# Minibinder design against a LytTR family transcriptional regulator

The target is a LytTR family transcriptional regulator from Bacteroidota, possibly a single domain of it.

Target sequence: MIHISRSLPLPRPELVIRLESDASYTNIYYKNQPRPVLMSRTLLHFQRGLPSFWRVSKSALVNPAYVVGIVREDKKYYVRMTDDTLVLIARRRQEETLAALKAISQSD

Starting binder sequence: MLKEIKIKYKGKELILFREVEDDELTLSAVYNNEVFNAEVDEPLSEKKQKKLIKKFLKSVYEIIKEDEQ

Folding the sequences together gives this model.
Amino acid sequence: MIHISRSLPLPRPELVIRLESDASYTNIYYKNQPRPVLMSRTLLHFQRGLPSFWRVSKSALVNPAYVVGIVREDKKYYVRMTDDTLVLIARRRQEETLAALKAISQSD
Amino acid sequence: MLKEIKIKYKGKELILFREVEDDELTLSAVYNNEVFNAEVDEPLSEKKQKKLIKKFLKSVYEIIKEDEQ
């Protein structure tokens, strides 16, 4: 007998670096994969199923396991990912994102 | 390495995600933006992997048909 789980919003979430909203689709970027997987689901759908991911803007979820740090440029803040992608942090999300990064750093 | 394979099973278009690492098989399928994951908890020979994939697709299909009611 084979058991099937339907509790995960996407395959292999531990391998996901980040998600990016693109109109009616979400781009899901996996570790060591040059092209994203596309799903016709909202970013909110994924956020509900991925509680450890950071919602850094209306268009972006990031996996903190793949965050290298924060980059500042002209009062804008970006999350730098392990694949060198810079993900803009919306102004309304800056305090909570910086706090989340600080909390992870202090728990080491 | 995670492999995305587009397939058609009994008229249903699925995206099969398959990865083998250290003889452990990971299987997922996406249908109509819904995700189905196989719970595989033991290493499997290549022959057993093929059998498991067939059983997985059958089980996913049955769930899809049940949901359509």

All structures here are predicted, and all outcomes are computed from their interfaces rather than measured.

## The binder's first strand and helix

Trial 1 makes Glu4→Gln in strand 1, and the variant outperforms the starting design in silico. The start cannot be placed reliably on the target, whereas Gln4 lightly contacts target Tyr30, Gln33 and Val37. Removing a negative charge may suit this uncharged, partly hydrophobic patch. The variant becomes the baseline, the design on which further mutations are made.

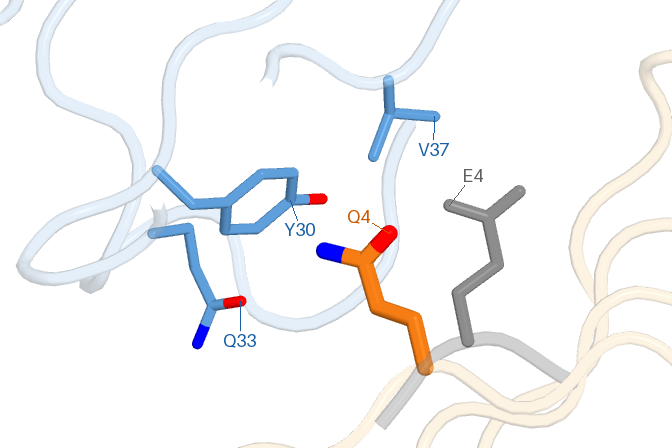
Glu4→Gln beside target Tyr30, Gln33 and Val37, with the old side chain gray, the new one orange and target residues blue. Here and below, any dashes link polar atoms that lie close in one sampled model; the text counts only contacts that most of the models share.

Trial 2 pairs Leu52→Lys and Ser59→Gly in the helix, leaving predicted binding essentially unchanged. Leu52 rests against target Ile2 and Ser59 against target Ile4, and their replacements only graze these partners. Binder Ala38 gains packing with target Ile2, perhaps compensating, while Glu39 loses its packing with target His3. Neither mutation is kept.

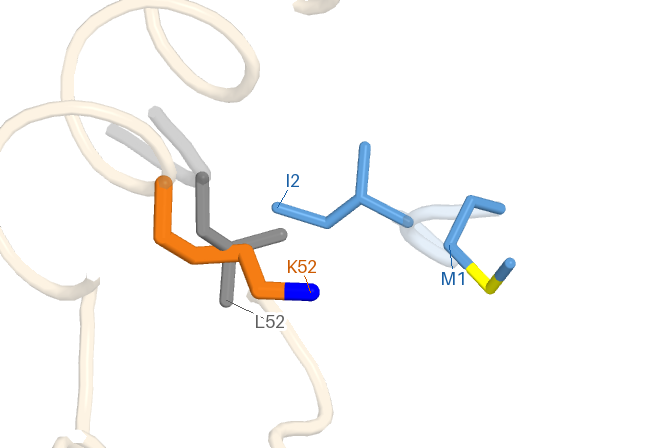
Leu52→Lys near target Met1 and Ile2.

In trial 3, Val60→Ala in the helix is predicted to impair binding and is dropped. Valine makes marginal contact with target Ile4, and alanine has no consistent partner. So small a loss hardly explains the result. Contacts also shift along the binder's strands, so valine may help seat the helix against the sheet.

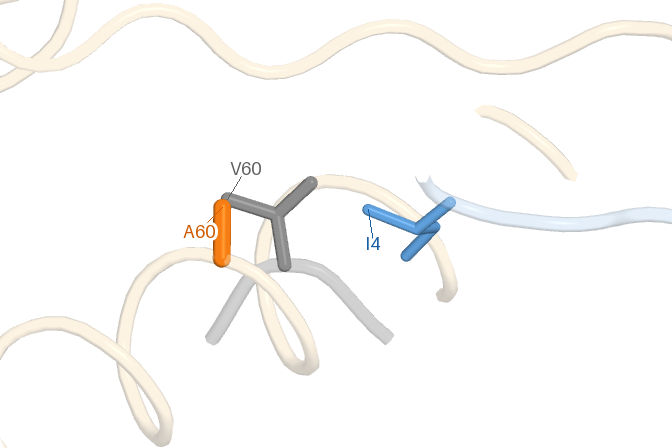
Val60→Ala beside target Ile4.

Trial 4 reverses a charge on the helix with Lys55→Glu, and predicted affinity stays about level. Lysine brushes target Ile2, and glutamate brushes both that residue and target Met1. Neither forms a salt bridge with the target, which may be why the charge matters little. The baseline retains lysine.

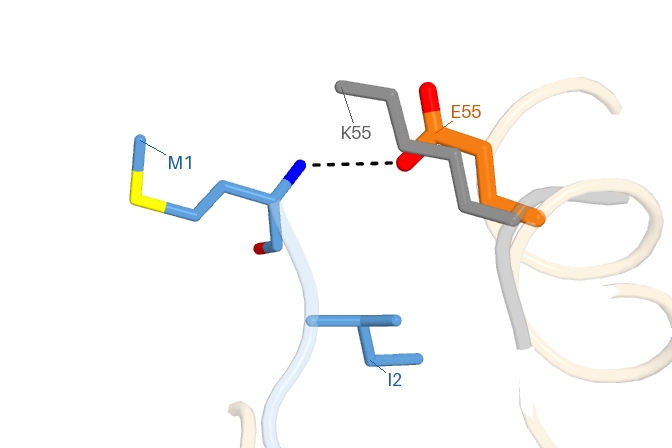
Lys55→Glu near target Met1 and Ile2.

Trial 5 combines Lys55→Gly and Val60→Ser, which underperform in silico and are discarded. The light contacts with target Ile2 and Ile4 persist, though binder Val35 loses its packing with target Pro9. Glycine tends to destabilize helices, and serine, like alanine before it, removes hydrophobic bulk from position 60. Either could contribute.

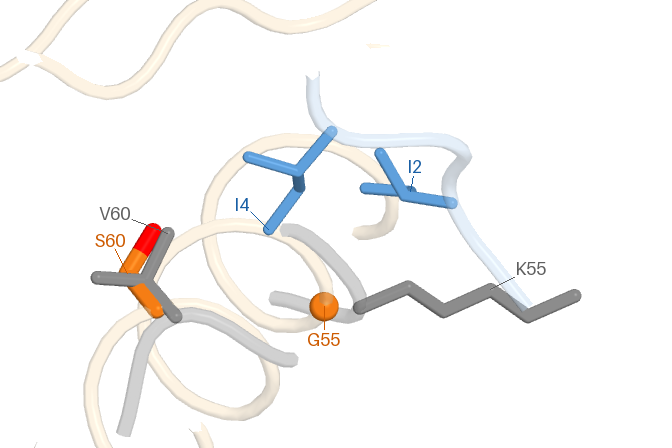
Lys55→Gly and Val60→Ser with target Ile2 and Ile4.

## The binder's sheet and the adjoining helix face

Trial 6 makes Phe36→Met in strand 4, and predicted affinity decreases sharply. Phe36 lies against target Ile4 and Arg6, but with methionine the model finds no dependable arrangement for the complex. A rigid, flat ring probably fits the isoleucine and the arginine's long side chain in a way that flexible methionine cannot. Phenylalanine stays.

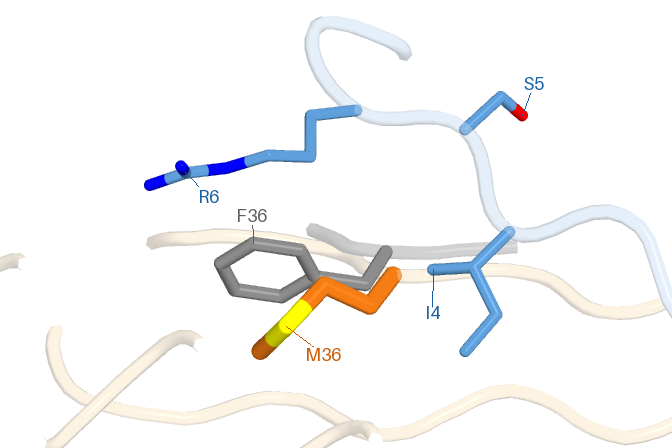
Phe36→Met beside target Ile4, Ser5 and Arg6.

Trial 7 introduces Phe17→Tyr in strand 2 along with Phe36→Tyr, and predicted binding is greatly reduced. In the baseline, Phe17 nestles among target Pro11, Tyr30 and Val37, while Phe36 covers target Ile4 and Arg6. The variant's placement is uncertain, and it is rejected. An added hydroxyl may be hard to bury at one or both sites.

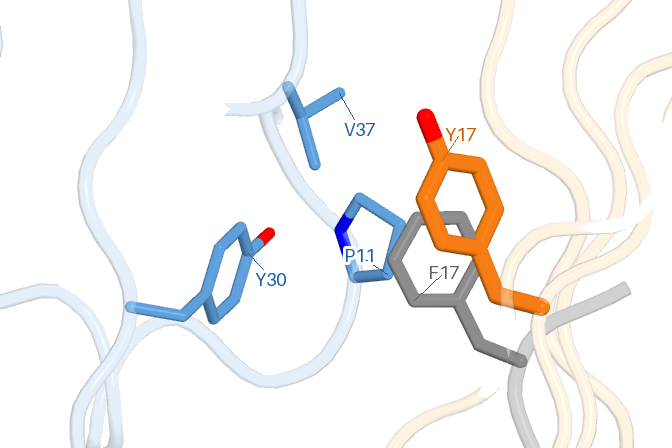
Phe17→Tyr with target Pro11, Tyr30 and Val37.

In trial 8, Glu19→Asp, Thr26→Gly and Glu39→Pro, in strands 2, 3 and 4, are together predicted to impair binding. The shorter Asp19 loses the salt bridge to target Arg12, and Gly26 gives up threonine's packing against the same arginine. Pro39, which has no amide hydrogen, loses the backbone hydrogen bond with target His3. The salt bridge from Glu34 to target Arg41 also disappears. Any of these losses could matter, and the baseline stands.

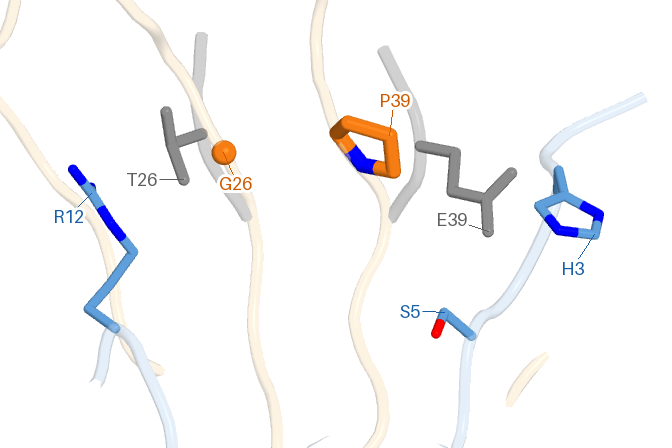
Glu39→Pro and Thr26→Gly with target His3, Ser5 and Arg12.

Trial 9 tests Phe17→Met alone, and predicted affinity decreases. Methionine still meets target Pro11 and Tyr30 but no longer packs against target Val37. The phenyl ring appears better shaped to span the whole patch, and it is retained.

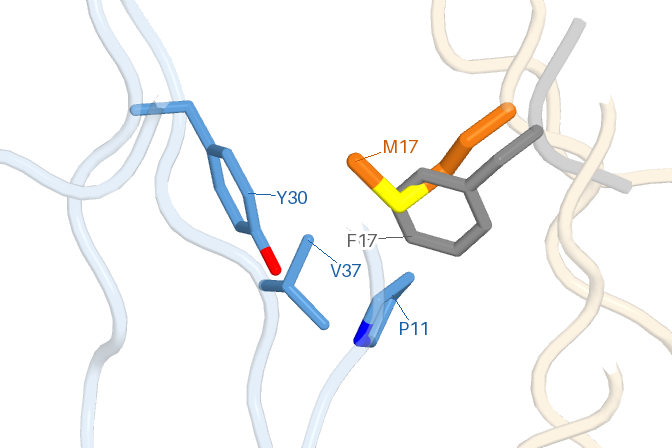
Phe17→Met beside target Pro11, Tyr30 and Val37.

With Ser59→Ala in the helix, trial 10 shows no appreciable change in predicted binding. Alanine sits against target Ile4 as serine does, suggesting that the hydroxyl adds little here. The mutation is not carried forward.

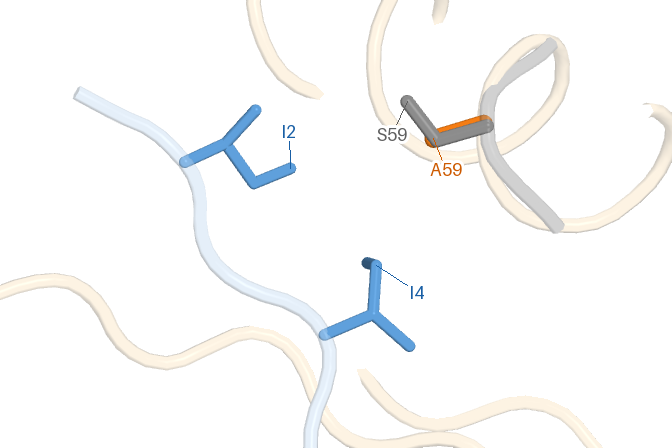
Ser59→Ala near target Ile2 and Ile4.

Trial 11 combines Phe17→Ile, Phe36→Glu and Asn37→Leu, and underperforms by a wide margin in silico. The baseline uses both rings for packing and pairs the Asn37 backbone with target Ser5, while the variant cannot be docked with any certainty. Losing the rings is a plausible cause given trials 6 and 9, though the leucine's effect is unknown. All three mutations are dropped.

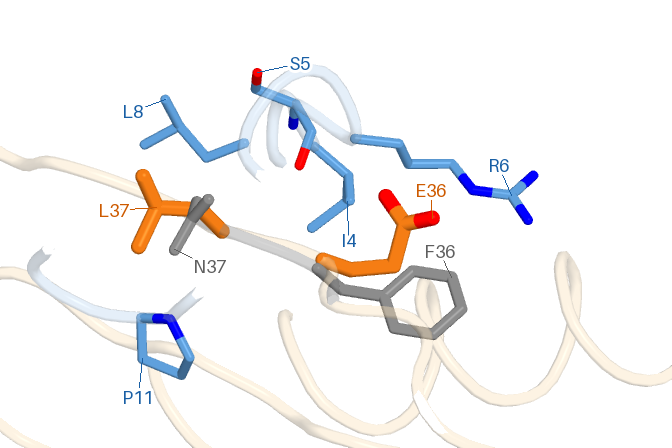
Asn37→Leu and Phe36→Glu, overlaid on the baseline's pose, with target Ile4, Ser5, Arg6, Leu8 and Pro11.

Trial 12 makes Thr26→Tyr and Asn37→Glu, and predicted binding is reduced. Tyr26 keeps the packing against target Arg12. Glu37 preserves the backbone pairing with target Ser5 and adds contact with target Leu8. However, binder Ser28 and Val35 lose their packing with target Pro11 and Pro9, respectively, and Glu34 loses its salt bridge to target Arg41. These losses may outweigh the gains, and the pair is set aside.

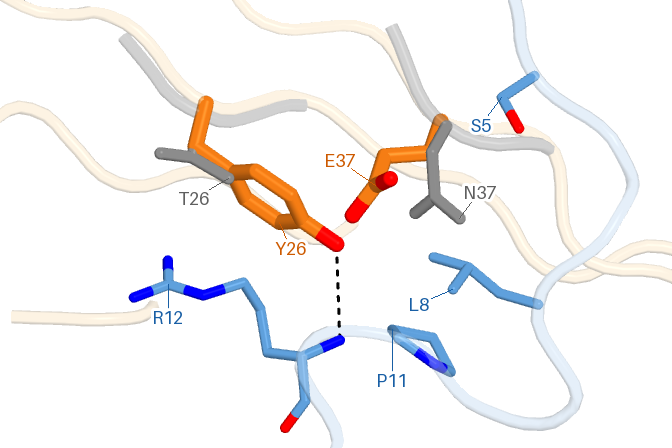
Asn37→Glu and Thr26→Tyr with target Ser5, Leu8, Pro11 and Arg12.

## The binder's loops and neighboring strands

Trial 13 makes Met1→Glu at the binder's N terminus and Leu27→Met in strand 3, and predicted affinity increases. Glu1 skims target Asn32 as well as Gln33, which methionine already reaches. Met27 makes slight contact with target Ile2, where leucine has no stable target partner, and packing on that isoleucine passes from binder Leu52 to Val40. These modest shifts do not clearly explain the gain. Both mutations enter the baseline.

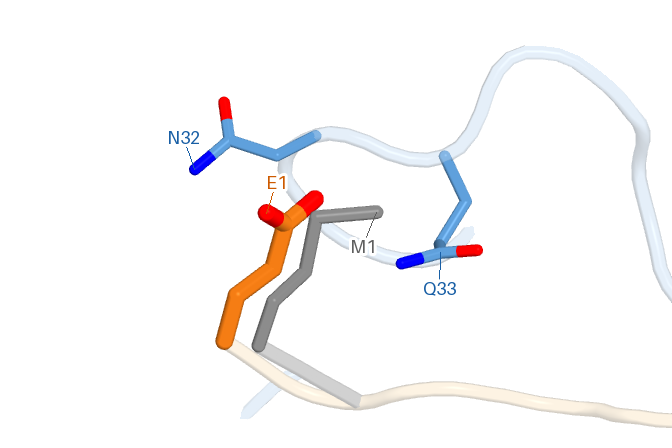
Met1→Glu near target Asn32 and Gln33.

Trial 14 applies Thr26→Tyr by itself, and it underperforms the new baseline in silico. Threonine is only loosely in touch with target Arg12 here, whereas tyrosine lies against it and hydrogen-bonds to its backbone. Other packing is gained too, but binder Glu39 loses a hydrogen bond to target Ser5. The contacts offer no clear reason for the decline. Threonine stays.

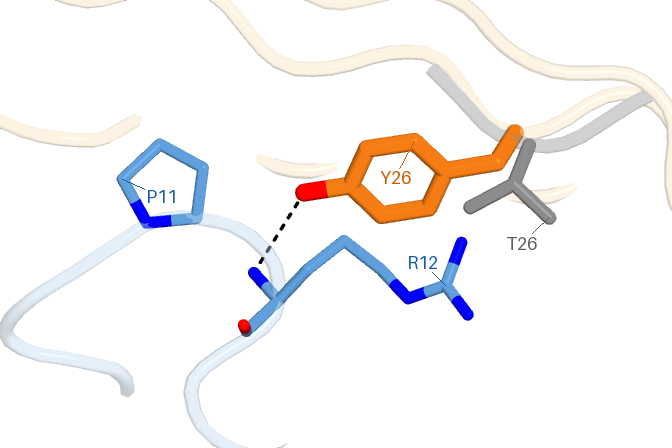
Thr26→Tyr beside target Pro11 and Arg12.

In trial 15, Gln4→Ile in strand 1 and the loop mutations Asn32→Lys and Asn33→Gly are together predicted to improve binding. Binder Ile4 trades a hydrogen bond to target Gln33 for packing across target Tyr30, Gln33 and Val37, a plausible match for a branched hydrophobic side chain. Lys32 just reaches target Ser40. Gly33 sheds asparagine's packing with target Met39, Ser40 and Arg41 but keeps a backbone hydrogen bond to that arginine, and its flexibility may ease the turn. Their effects cannot be separated, and all three are carried forward.

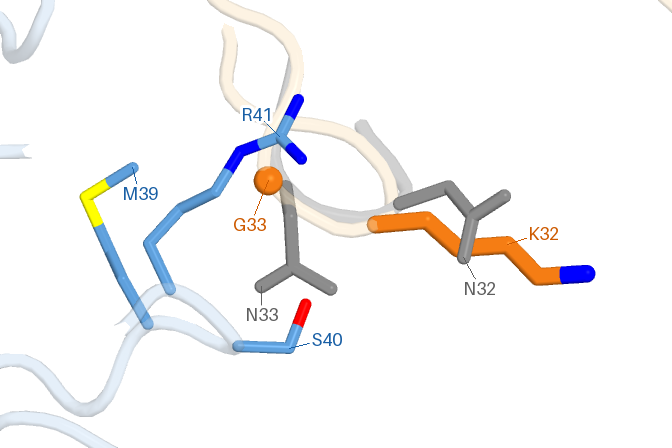
Asn33→Gly and Asn32→Lys with target Met39, Ser40 and Arg41.

## The target's arginines and N terminus

Trial 16 pairs Glu19→His in strand 2 with Phe56→Leu in the helix, and predicted affinity decreases steeply. His19 hydrogen-bonds to target Arg12 and contacts target Leu15, but the salt bridge is gone, as is the one from Glu34 to target Arg41. Leu56 scarcely reaches target Ile2 and Ile4, which phenylalanine covers. Weaker charge pairing and thinner hydrophobic packing may both contribute, and neither mutation is kept.

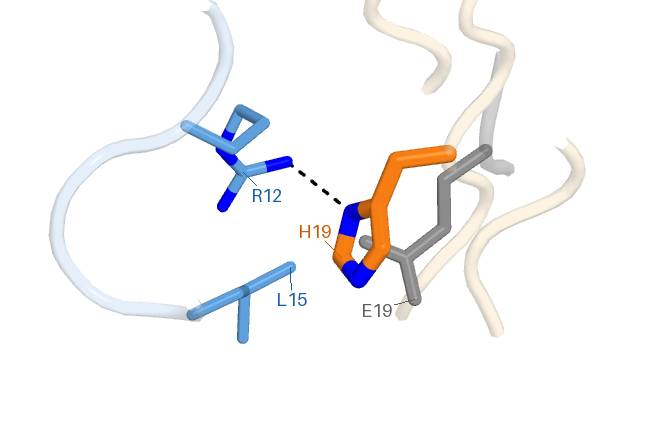
Glu19→His beside target Arg12 and Leu15.

Trial 17 places Glu34→Ile and Ala38→Pro in strand 4, and predicted binding is reduced. Glu34 forms salt bridges with target Arg6 and Arg41, while isoleucine offers only packing against Arg6. Pro38, like alanine, stays in loose contact with the target's N terminus, and binder Glu39 regains backbone pairing with target His3. The lost charge is a reasonable explanation, although proline may also strain the strand. The baseline stands.

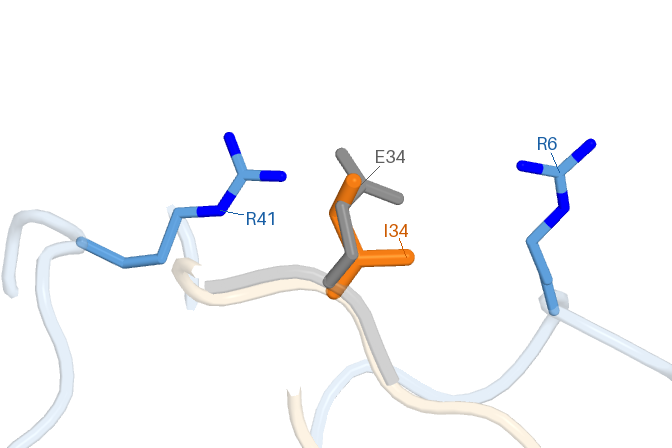
Glu34→Ile with target Arg6 and Arg41.

Trial 18 combines Thr26→Tyr in strand 3 with Ser59→Gln in the helix, and the pair outperforms the baseline in silico. Tyr26 lies against target Arg12, as threonine does. Where Ser59 only grazes target Ile4, the longer Gln59 settles against target Met1 and Ile2 and hydrogen-bonds to the Ile2 backbone. That reach may help, since Tyr26 alone underperforms on an earlier baseline, but Gln59 is never tested by itself. Both mutations are kept.

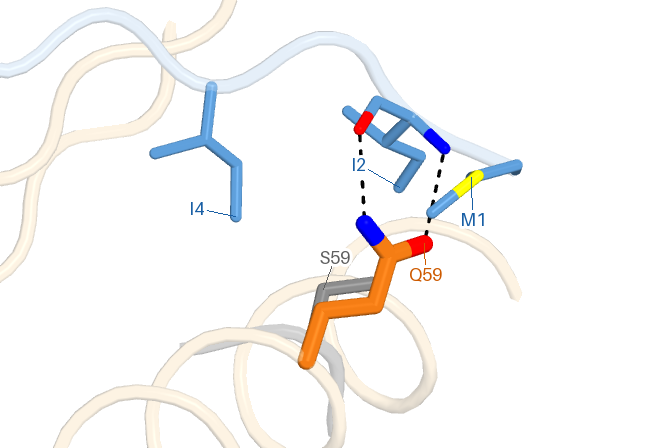
Ser59→Gln near target Met1, Ile2 and Ile4.

## The whole interface

The trial 18 design is the best overall and far outperforms the start in silico, with a confidently predicted interface. It carries Met1→Glu, Glu4→Ile (by way of glutamine), Thr26→Tyr, Leu27→Met, Asn32→Lys, Asn33→Gly and Ser59→Gln.

Final binder sequence: ELKIIKIKYKGKELILFREVEDDELYMSAVYKGEVFNAEVDEPLSEKKQKKLIKKFLKQVYEIIKEDEQ

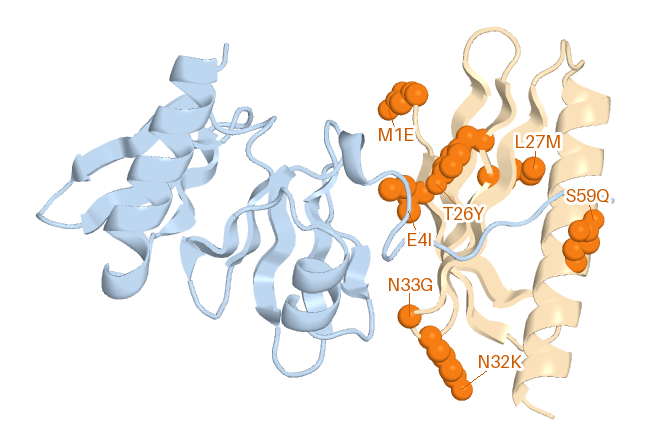
The final complex, with the target pale blue, the binder pale orange and side chains that differ from the start as orange spheres.

The predictions favor a binder that holds the target's N-terminal segment through both backbone pairing and side-chain packing. Binder Asn37 pairs with target Ser5, while Phe36, Phe56 and Ile63 surround target Ile4. Valine is preferred to alanine or serine at binder position 60. Positions 52, 55 and 59 tolerate some change, and the best design uses glutamine at 59 to reach the target backbone.

At the patch formed by target Pro11, Tyr30 and Val37, the predictions favor phenylalanine at binder position 17 and an uncharged residue at position 4, isoleucine in the best design. Opposite the arginines they favor acidic side chains, with Glu19 meeting target Arg12 and Glu34 meeting target Arg6 and Arg41. Binder Asp67 also pairs with target Arg6, though it is never varied.

The predictions argue against replacing Phe17 or Phe36, even with hydrophobic methionine, and against combinations that remove the glutamate salt bridges or put proline in strand 4. Tyrosine at binder position 26 needs checking in each new background, because its extra contacts do not by themselves raise predicted affinity.